Designing a minibinder against a cyanobacterial DUF1818 protein

The target is a DUF1818 domain-containing protein from Cyanobacteriota.

Target sequence: MSRILKSGEGWRLGWDATASEFKGLVGGNDWAIELTEEEWNDFRRLSDQLHEALQQIAQELMDEERISCELESDRIWLEAEGFPNAYSLRLIVQSGRRAEGYWENALELRQALNTIEGF

Starting binder, the first baseline: GYRIRYQNLELRLVLPDGSVETRRVRFEVKIRVDLDEDEAEEEARRRLRGIALIAALLADEWGAVDVIPLRVDDPEVLAFVERVREELRRRR

Predicted complex (target, then binder):
């Protein structure tokens, strides 16, 4: 299976291992960003780390105390804002092309991202 | 009612391959309006200490070889982060 396309309310994900440059795609209803394999790997890794950080930080806070968490690598910048079970996600691709994406609710997107194998 | 205090933690992680990654956390602390400023500061500090501990555990889980404090609003939390840095250096 060379192409994977998944979508839900407000988000889309694509992966094509046979593509020469942009193997990944992330997007919303009316926008999309193509990602290199390295950018995709950072996005998946940092999205997992961000989710984990939110879950653990929330244990030290009251339920109604809002969190903003930013994780940054050489290639991408991610920010989550909200609560461990309901947070927005903002992506900025920094390496060369600079693009920005935003999801108002990232939980379903993150779960779907974890179902797509990347290296 | 509540008033809101914001707390910040900004850390730079150094990874084994020499690359650097930044972690920034900002969070609300909702403080009852009947607390005085000293009590409000201590409540906010308790939250930040817990989060600094979580940041240290995550840095270790994520393989960081150094954790550099870039912005830490509380001197006691800064001292805690510096202790984490010493422990990471000892393990290298």
């Amino acid at each position: 299976m060379s192409r994977i396309l998944k979508s839900g309310e407000g988000w889309r994900l694509g992966w094509d291992a046979t593509a020469s440059e942009f193997k990944g795609l992330v997007g919303g209803n009316d926008w999309a960003i193509e990602l290199t394999e390295e950018e995709w790997n950072d996005f998946r890794r940092l999205s997992d780390q961000l989710h984990e950080a939110l879950q653990q930080i929330a244990q030290e806070l009251m339920d109604e105390e809002r969190i903003s968490c930013e994780l940054e690598s050489d290639r991408i910048w991610l920010e989550a804002e909200g609560f461990p079970n309901a947070y927005s996600l903002r992506l900025i691709v920094q390496s060369g092309r600079r693009a920005e994406g935003y999801w108002e609710n990232a939980l379903e997107l993150r779960q779907a991202l974890n179902t797509i194998e990347g290296f | 009612g509540y008033r809101i205090r914001y707390q910040n933690l900004e850390l730079r992680l150094v990874l084994p391959d020499g690359s650097v990654e930044t972690r920034r956390v900002r969070f609300e602390v909702k403080i009852r309006v009947d607390l005085d400023e000293d009590e409000a500061e201590e409540e906010a500090r308790r939250r930040l200490r817990g989060i600094a501990l979580i940041a240290a555990l995550l840095a270790d889980e994520w393989g960081a070889v150094d954790v550099i404090p870039l912005r830490v609003d509380d001197p006691e939390v800064l001292a805690f982060v510096e202790r984490v840095r010493e422990e990471l250096r000892r393990r290298r």

All structures and outcomes here are computed by a predictive model, and none is measured in an experiment.

What happens with V25→K, when V25, on the binder's second strand, rests against target I57? Computed binding goes down sharply, and the model can no longer place the binder with confidence. The likely cause is that lysine brings a charge into a hydrophobic contact, where it would lose water without compensation.

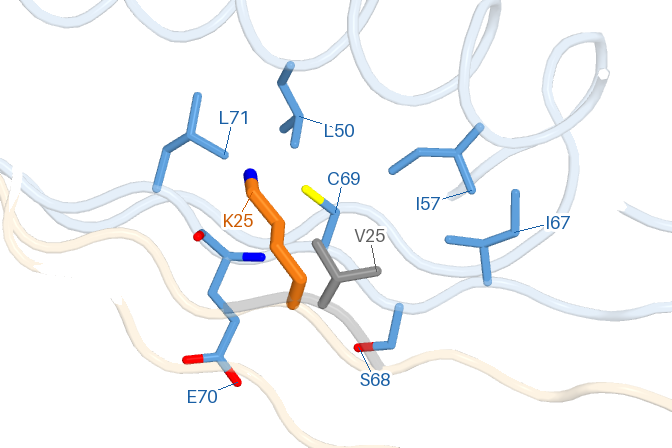
V25→K laid onto the earlier pose, with the old side chain gray, the new one orange and target residues, including I57, I67 and C69, blue. Only one of the repeated predictions is pictured each time, with dashes for its possible hydrogen bonds; a bond that most other predictions lack is treated as absent in the text.

Binder T22 shares a backbone hydrogen bond with target E72, and R47, on the binder's first helix, forms a salt bridge with target E65. How do T22→Y and R47→Y fare together? Computed binding falls steeply, leaving no reliable pose to inspect. Tyrosine cannot supply the positive charge that suits E65, which may explain the loss, but either replacement could be responsible.

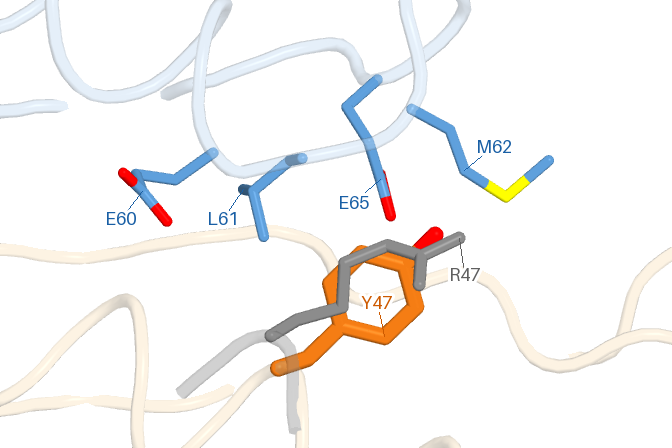
R47→Y with target E60, L61, M62 and E65.

What does V25→I do at the binder position that meets target I57? Computed binding goes up, and this design becomes the baseline. I25 still touches I57, while binder R47 gains a hydrogen bond to the backbone of target E60 and binder W62 reaches target A53. Isoleucine keeps valine's nonpolar, strand-friendly branching, and its extra carbon probably fills the space better.

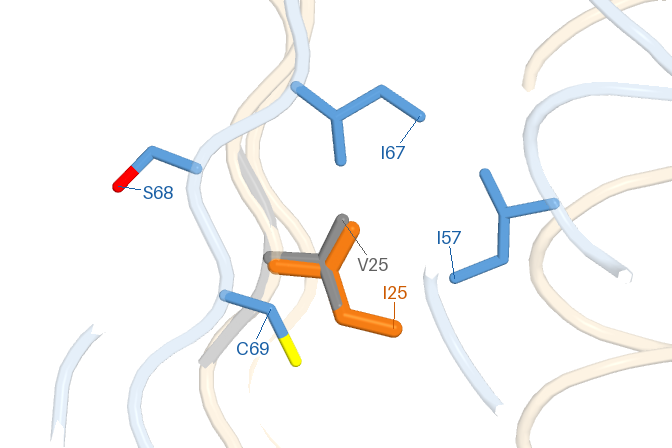
V25→I with target I57, I67, S68 and C69.

Binder K30 lies against target E64 and E65, with a backbone hydrogen bond to E65, while binder E61 sits near the like charge of target E52. What follows from K30→F with E61→R? Computed binding rises, and both replacements are carried forward. F30 keeps those contacts and adds target M62, and R61 forms a salt bridge with E52. Added hydrophobic packing and a switch from repulsion to attraction are both plausible reasons, which this trial cannot separate.

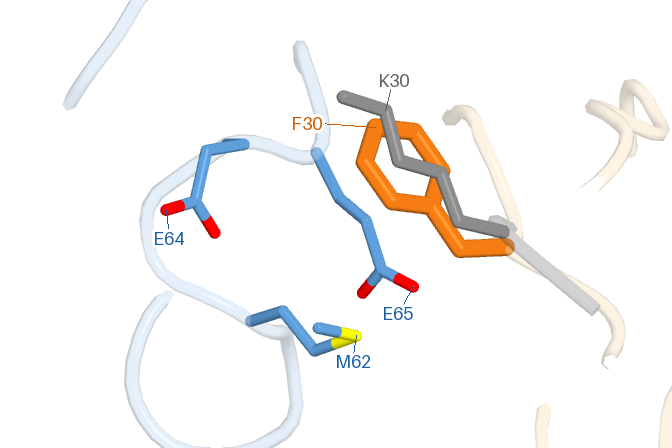
K30→F with target M62, E64 and E65.

Binder E21 makes a salt bridge with target R45 and touches E72 and S73. What is the effect of E21→W? Computed binding goes down. Tryptophan spreads across target R45, L46, Q49, L71 and S73, but the salt bridge disappears, as does the hydrogen bond from binder R23 to target Q49. The broader packing apparently does not repay these polar interactions.

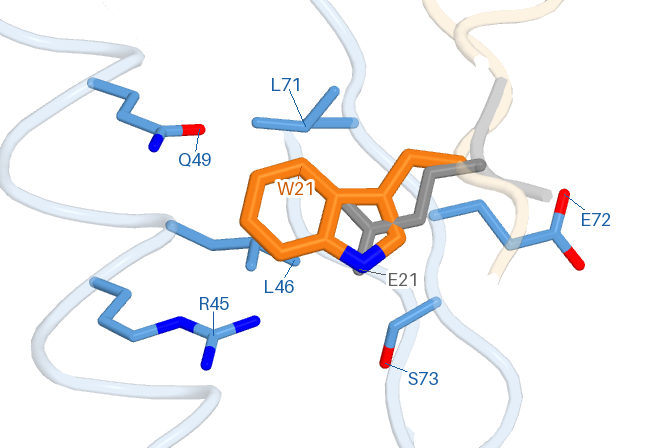
E21→W with target R45, L46, Q49, L71 and S73.

How does the design respond to R24→M, given that binder R24 pairs its backbone with target E70 and forms salt bridges with E70 and E72? Computed binding drops. M24 only grazes E70, having lost both the salt bridges and the backbone pairing. A positive side chain probably helps hold the binder's strand against this acidic stretch.

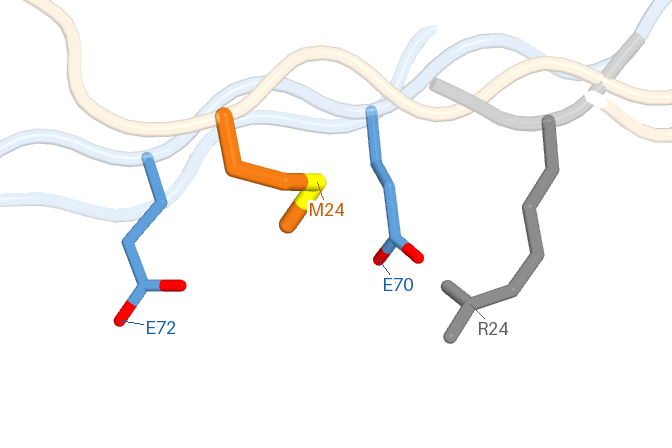
R24→M with target E70 and E72, the old binder laid onto the new pose.

Binder T22 and R26 make backbone hydrogen bonds with target E72 and S68, respectively, and R26 also leans on S68. What comes of T22→G with R26→L? Computed binding is about the same, so the baseline stands. Both backbone pairings survive, although the packing on S68 is lost. These positions seem to contribute mainly through the main chain.

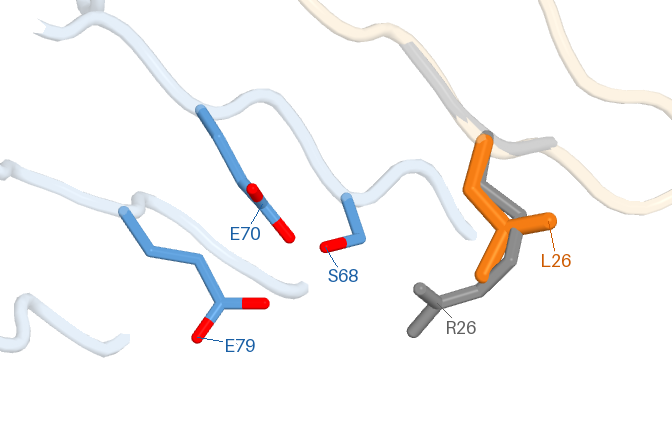
R26→L with target S68, E70 and E79.

What if E21→F and R26→K are combined, changing the binder's salt-bridge partner for target R45 and its backbone partner for target S68? Computed binding goes down a long way. F21 touches only target E72, and binder R23 loses its hydrogen bond to target Q49. Because K26 keeps its charge and backbone pairing, position 21 is the likelier cause, though the trial does not isolate it.

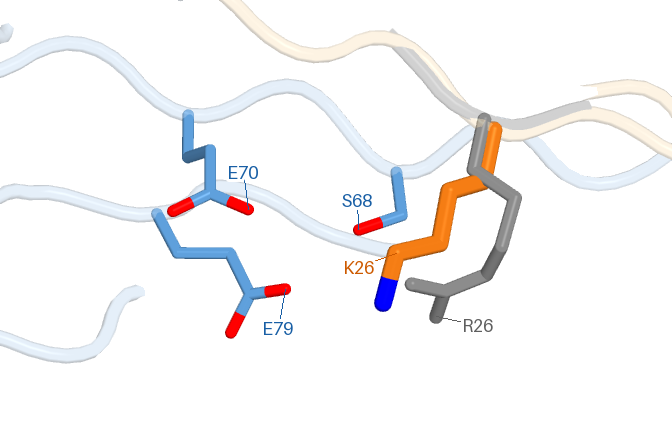
R26→K with target S68, E70 and E79.

On the binder's helix, W62 covers target Q49 and A53 and donates a hydrogen bond to E52. What does W62→V bring? There is a large fall in computed binding. Valine reaches only Q49, and nearby binder L58 loses touch with target Q56. Tryptophan's broad ring and its NH group probably both suit this partly polar helix surface, and valine offers neither.

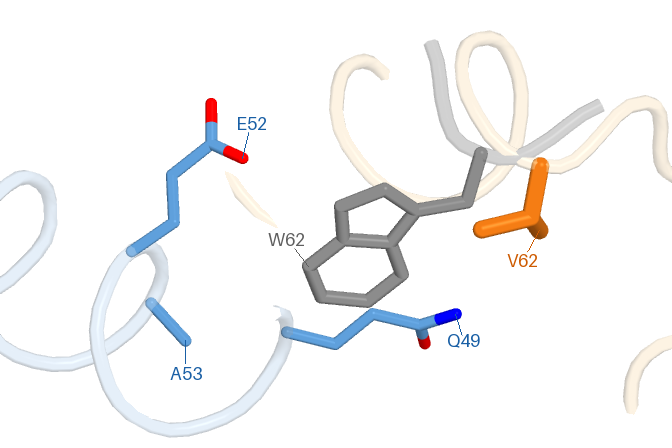
W62→V with target Q49, E52 and A53.

Binder R61 forms a salt bridge with target E52. How does R61→G compare with the baseline? Computed binding hardly moves, and R61 stays. Glycine makes no lasting contact with the target, so the salt bridge appears dispensable. If position 61 contributed to the earlier gain, removing glutamate's repulsion may have mattered more than adding an attraction.

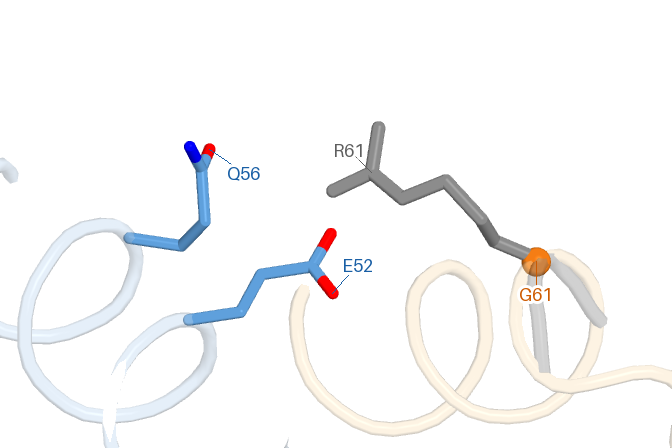
R61→G with target E52 and Q56.

What about F30→N, where binder F30 lies against target M62, E64 and E65? Computed binding holds roughly level, and the baseline keeps F30. Asparagine gives up M62 but hydrogen bonds to E64, retaining the packing and backbone hydrogen bond with E65. This target loop seems to accept a polar contact in exchange for a hydrophobic one.

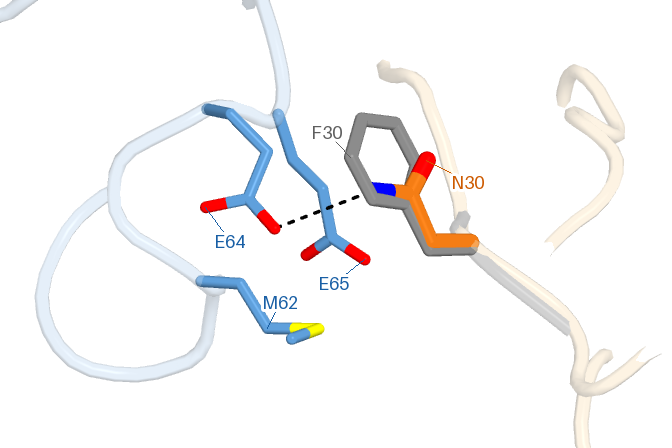
F30→N with target M62, E64 and E65.

Binder L58 sits against E52, A53 and Q56 on the target's helix. Where does L58→H lead? Computed binding goes down heavily. Histidine still meets E52 and Q56 but misses A53, and binder W62 loses its hydrogen bond to E52. A flat, polar ring probably fits over the small, nonpolar alanine less well than leucine does, disturbing its neighbor too.

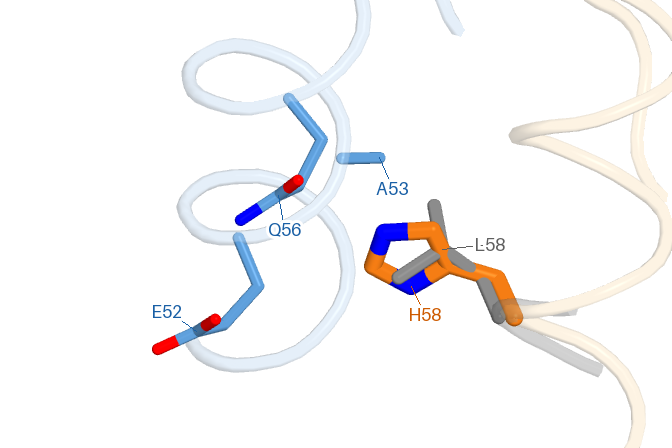
L58→H with target E52, A53 and Q56.

How does E21→Y fare at the binder position that pairs with target R45 and touches E72 and S73? Computed binding declines. Tyrosine hydrogen bonds to R45 and lies against target R45, L46 and S73, but it cannot form the salt bridge. Together with the tryptophan and phenylalanine trials, this suggests that negative charge is worth more here than aromatic surface.

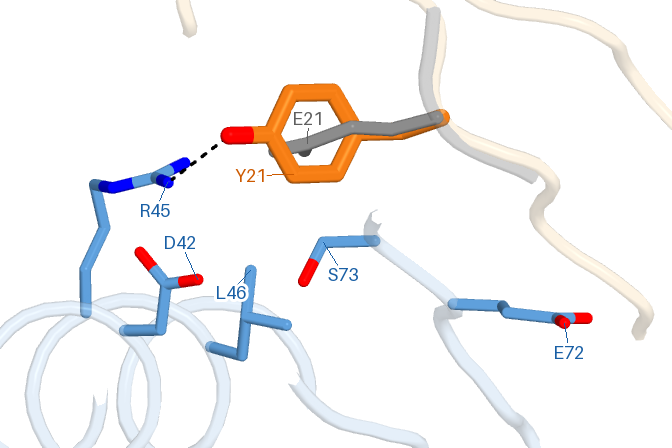
E21→Y with target D42, R45, L46, E72 and S73.

Binder V29 only brushes target E65. What does V29→H do? Computed binding is essentially unchanged, and the replacement is not kept. Histidine also just brushes E65, which suggests that this side chain has little role at the interface. Binder I25 and F27 pick up contact with target I67, without evident benefit.

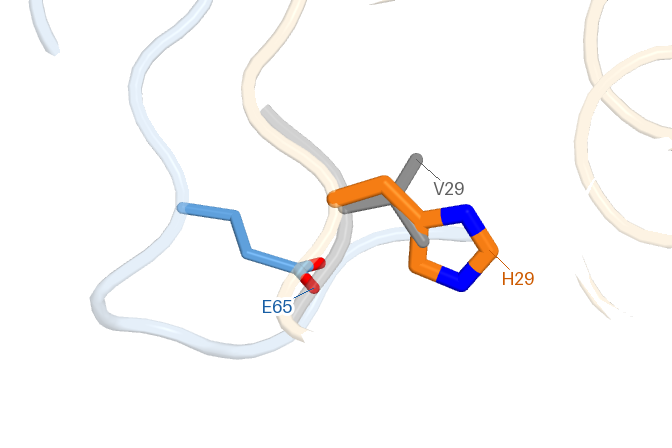
V29→H with target E65.

Neither Q7, on the binder's first strand, nor A55, on its helix, is in steady contact with the target. What results from Q7→G with A55→M? Computed binding goes up, and both replacements enter the baseline. M55 reaches target I57, G7 makes no lasting contact, and binder R47 loses its hydrogen bond to target E60. Methionine plausibly extends the hydrophobic cluster around I57, although a contribution from G7 cannot be excluded.

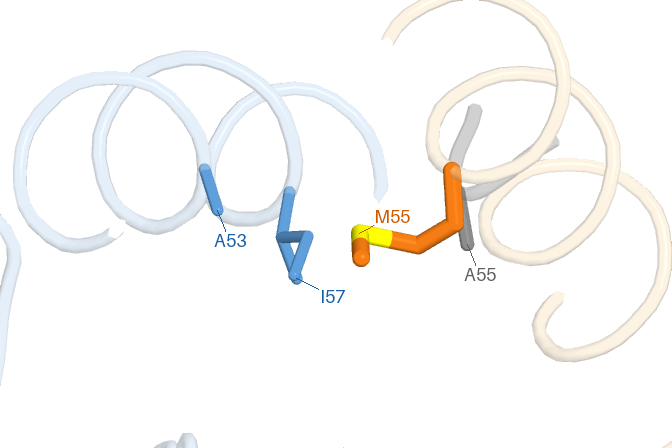
A55→M with target A53 and I57.

In this baseline, binder R24 holds target E70 through backbone pairing and a salt bridge, while binder W62 touches target Q49 and hydrogen bonds to E52. What happens with R24→S and W62→L? Computed binding drops sharply. S24 keeps the backbone pairing without the salt bridge, and L62 keeps Q49 without the hydrogen bond. Either loss could matter, since each position has already proved sensitive alone.

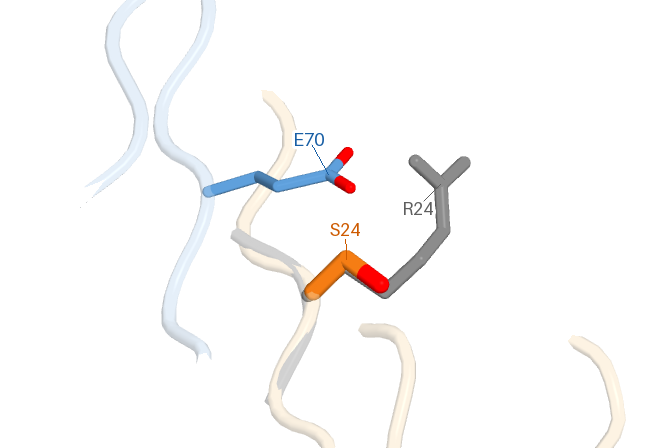
R24→S with target E70.

Binder R23 hydrogen bonds to target Q49, rests on L71 and lies near the positive charge of R45. What is the result of R23→Y? Computed binding stays about level, so R23 remains. Tyrosine preserves the Q49 and L71 contacts and removes the like-charge pair, but binder E21 slips off target E72 and S73, and binder I25 off target C69. The gains and losses may cancel.

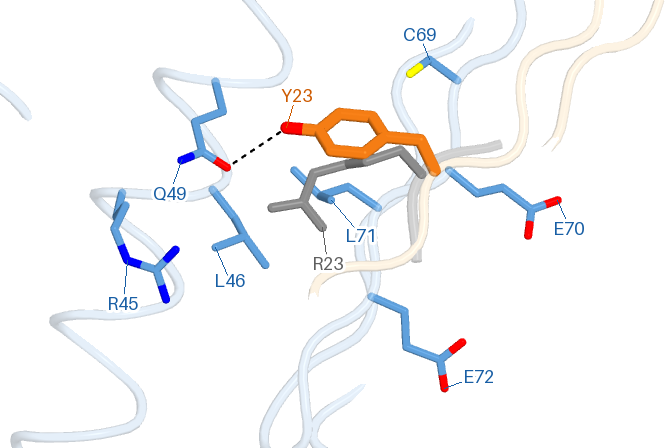
R23→Y with target R45, Q49 and L71.

Binder Y2 grazes target M62, and binder R24 engages target E70 with both backbone and side chain. How do Y2→K and R24→P fare together? Computed binding goes down steeply. K2 has no steady contact, P24 merely rests against E70, and binder T22 loses its backbone pairing with target E72. Proline lacks both the charge and the backbone NH used in strand pairing, making it the likelier cause, though it is not tested alone.

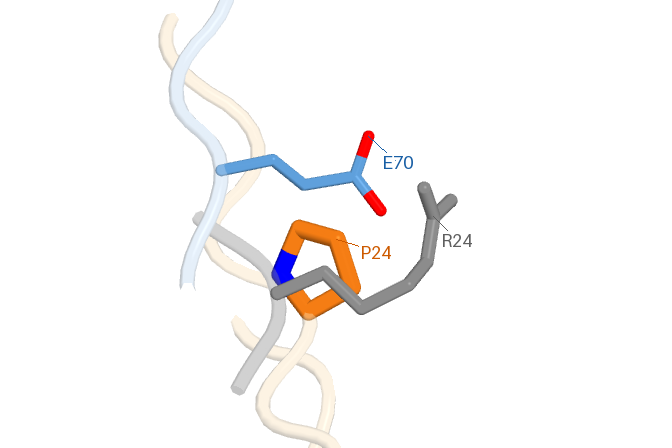
R24→P with target E70.

The best design overall carries Q7→G, V25→I, K30→F, A55→M and E61→R. Its computed binding is far above that of the start, and its interface is predicted with confidence.

Final binder sequence: GYRIRYGNLELRLVLPDGSVETRRIRFEVFIRVDLDEDEAEEEARRRLRGIALIMALLADRWGAVDVIPLRVDDPEVLAFVERVREELRRRR

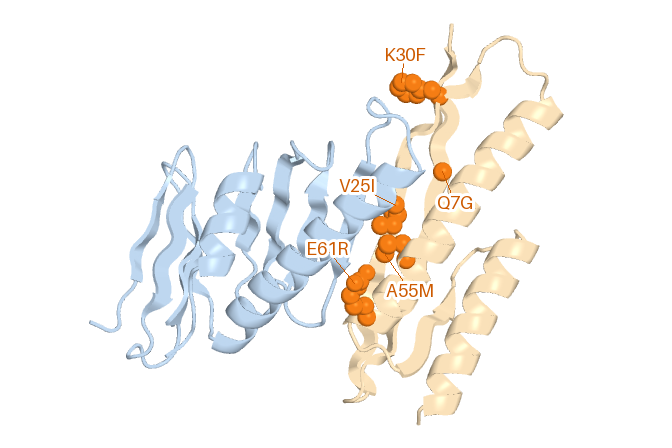
The whole final complex, with the target pale blue, the binder pale orange and the side chains that differ from the start as orange spheres.

The predictions favor a binder that pairs a strand with the target and lays a helix alongside. The backbones of binder positions 22, 24, 26 and 28 pair with target E72, E70, S68 and R66. Along that strand, the preferred side chains are a negative one at 21 for target R45, a positive one at 24 for target E70, and a branched hydrophobic one at 25, with isoleucine ahead of valine. Binder I25, I51, I54 and M55 gather around target I57. On the helix, leucine at 58 suits target A53, and tryptophan at 62 supplies both packing on target Q49 and a hydrogen bond to E52.

Binder positions 23, 26, 29, 30 and 61 appear more forgiving, though a negative charge at 61 may be unhelpful beside target E52. The predictions argue against putting a charge at 25, trading the salt bridges at 21 and 24 for neutral side chains, placing a polar ring at 58, shrinking 62, or introducing proline into the paired strand.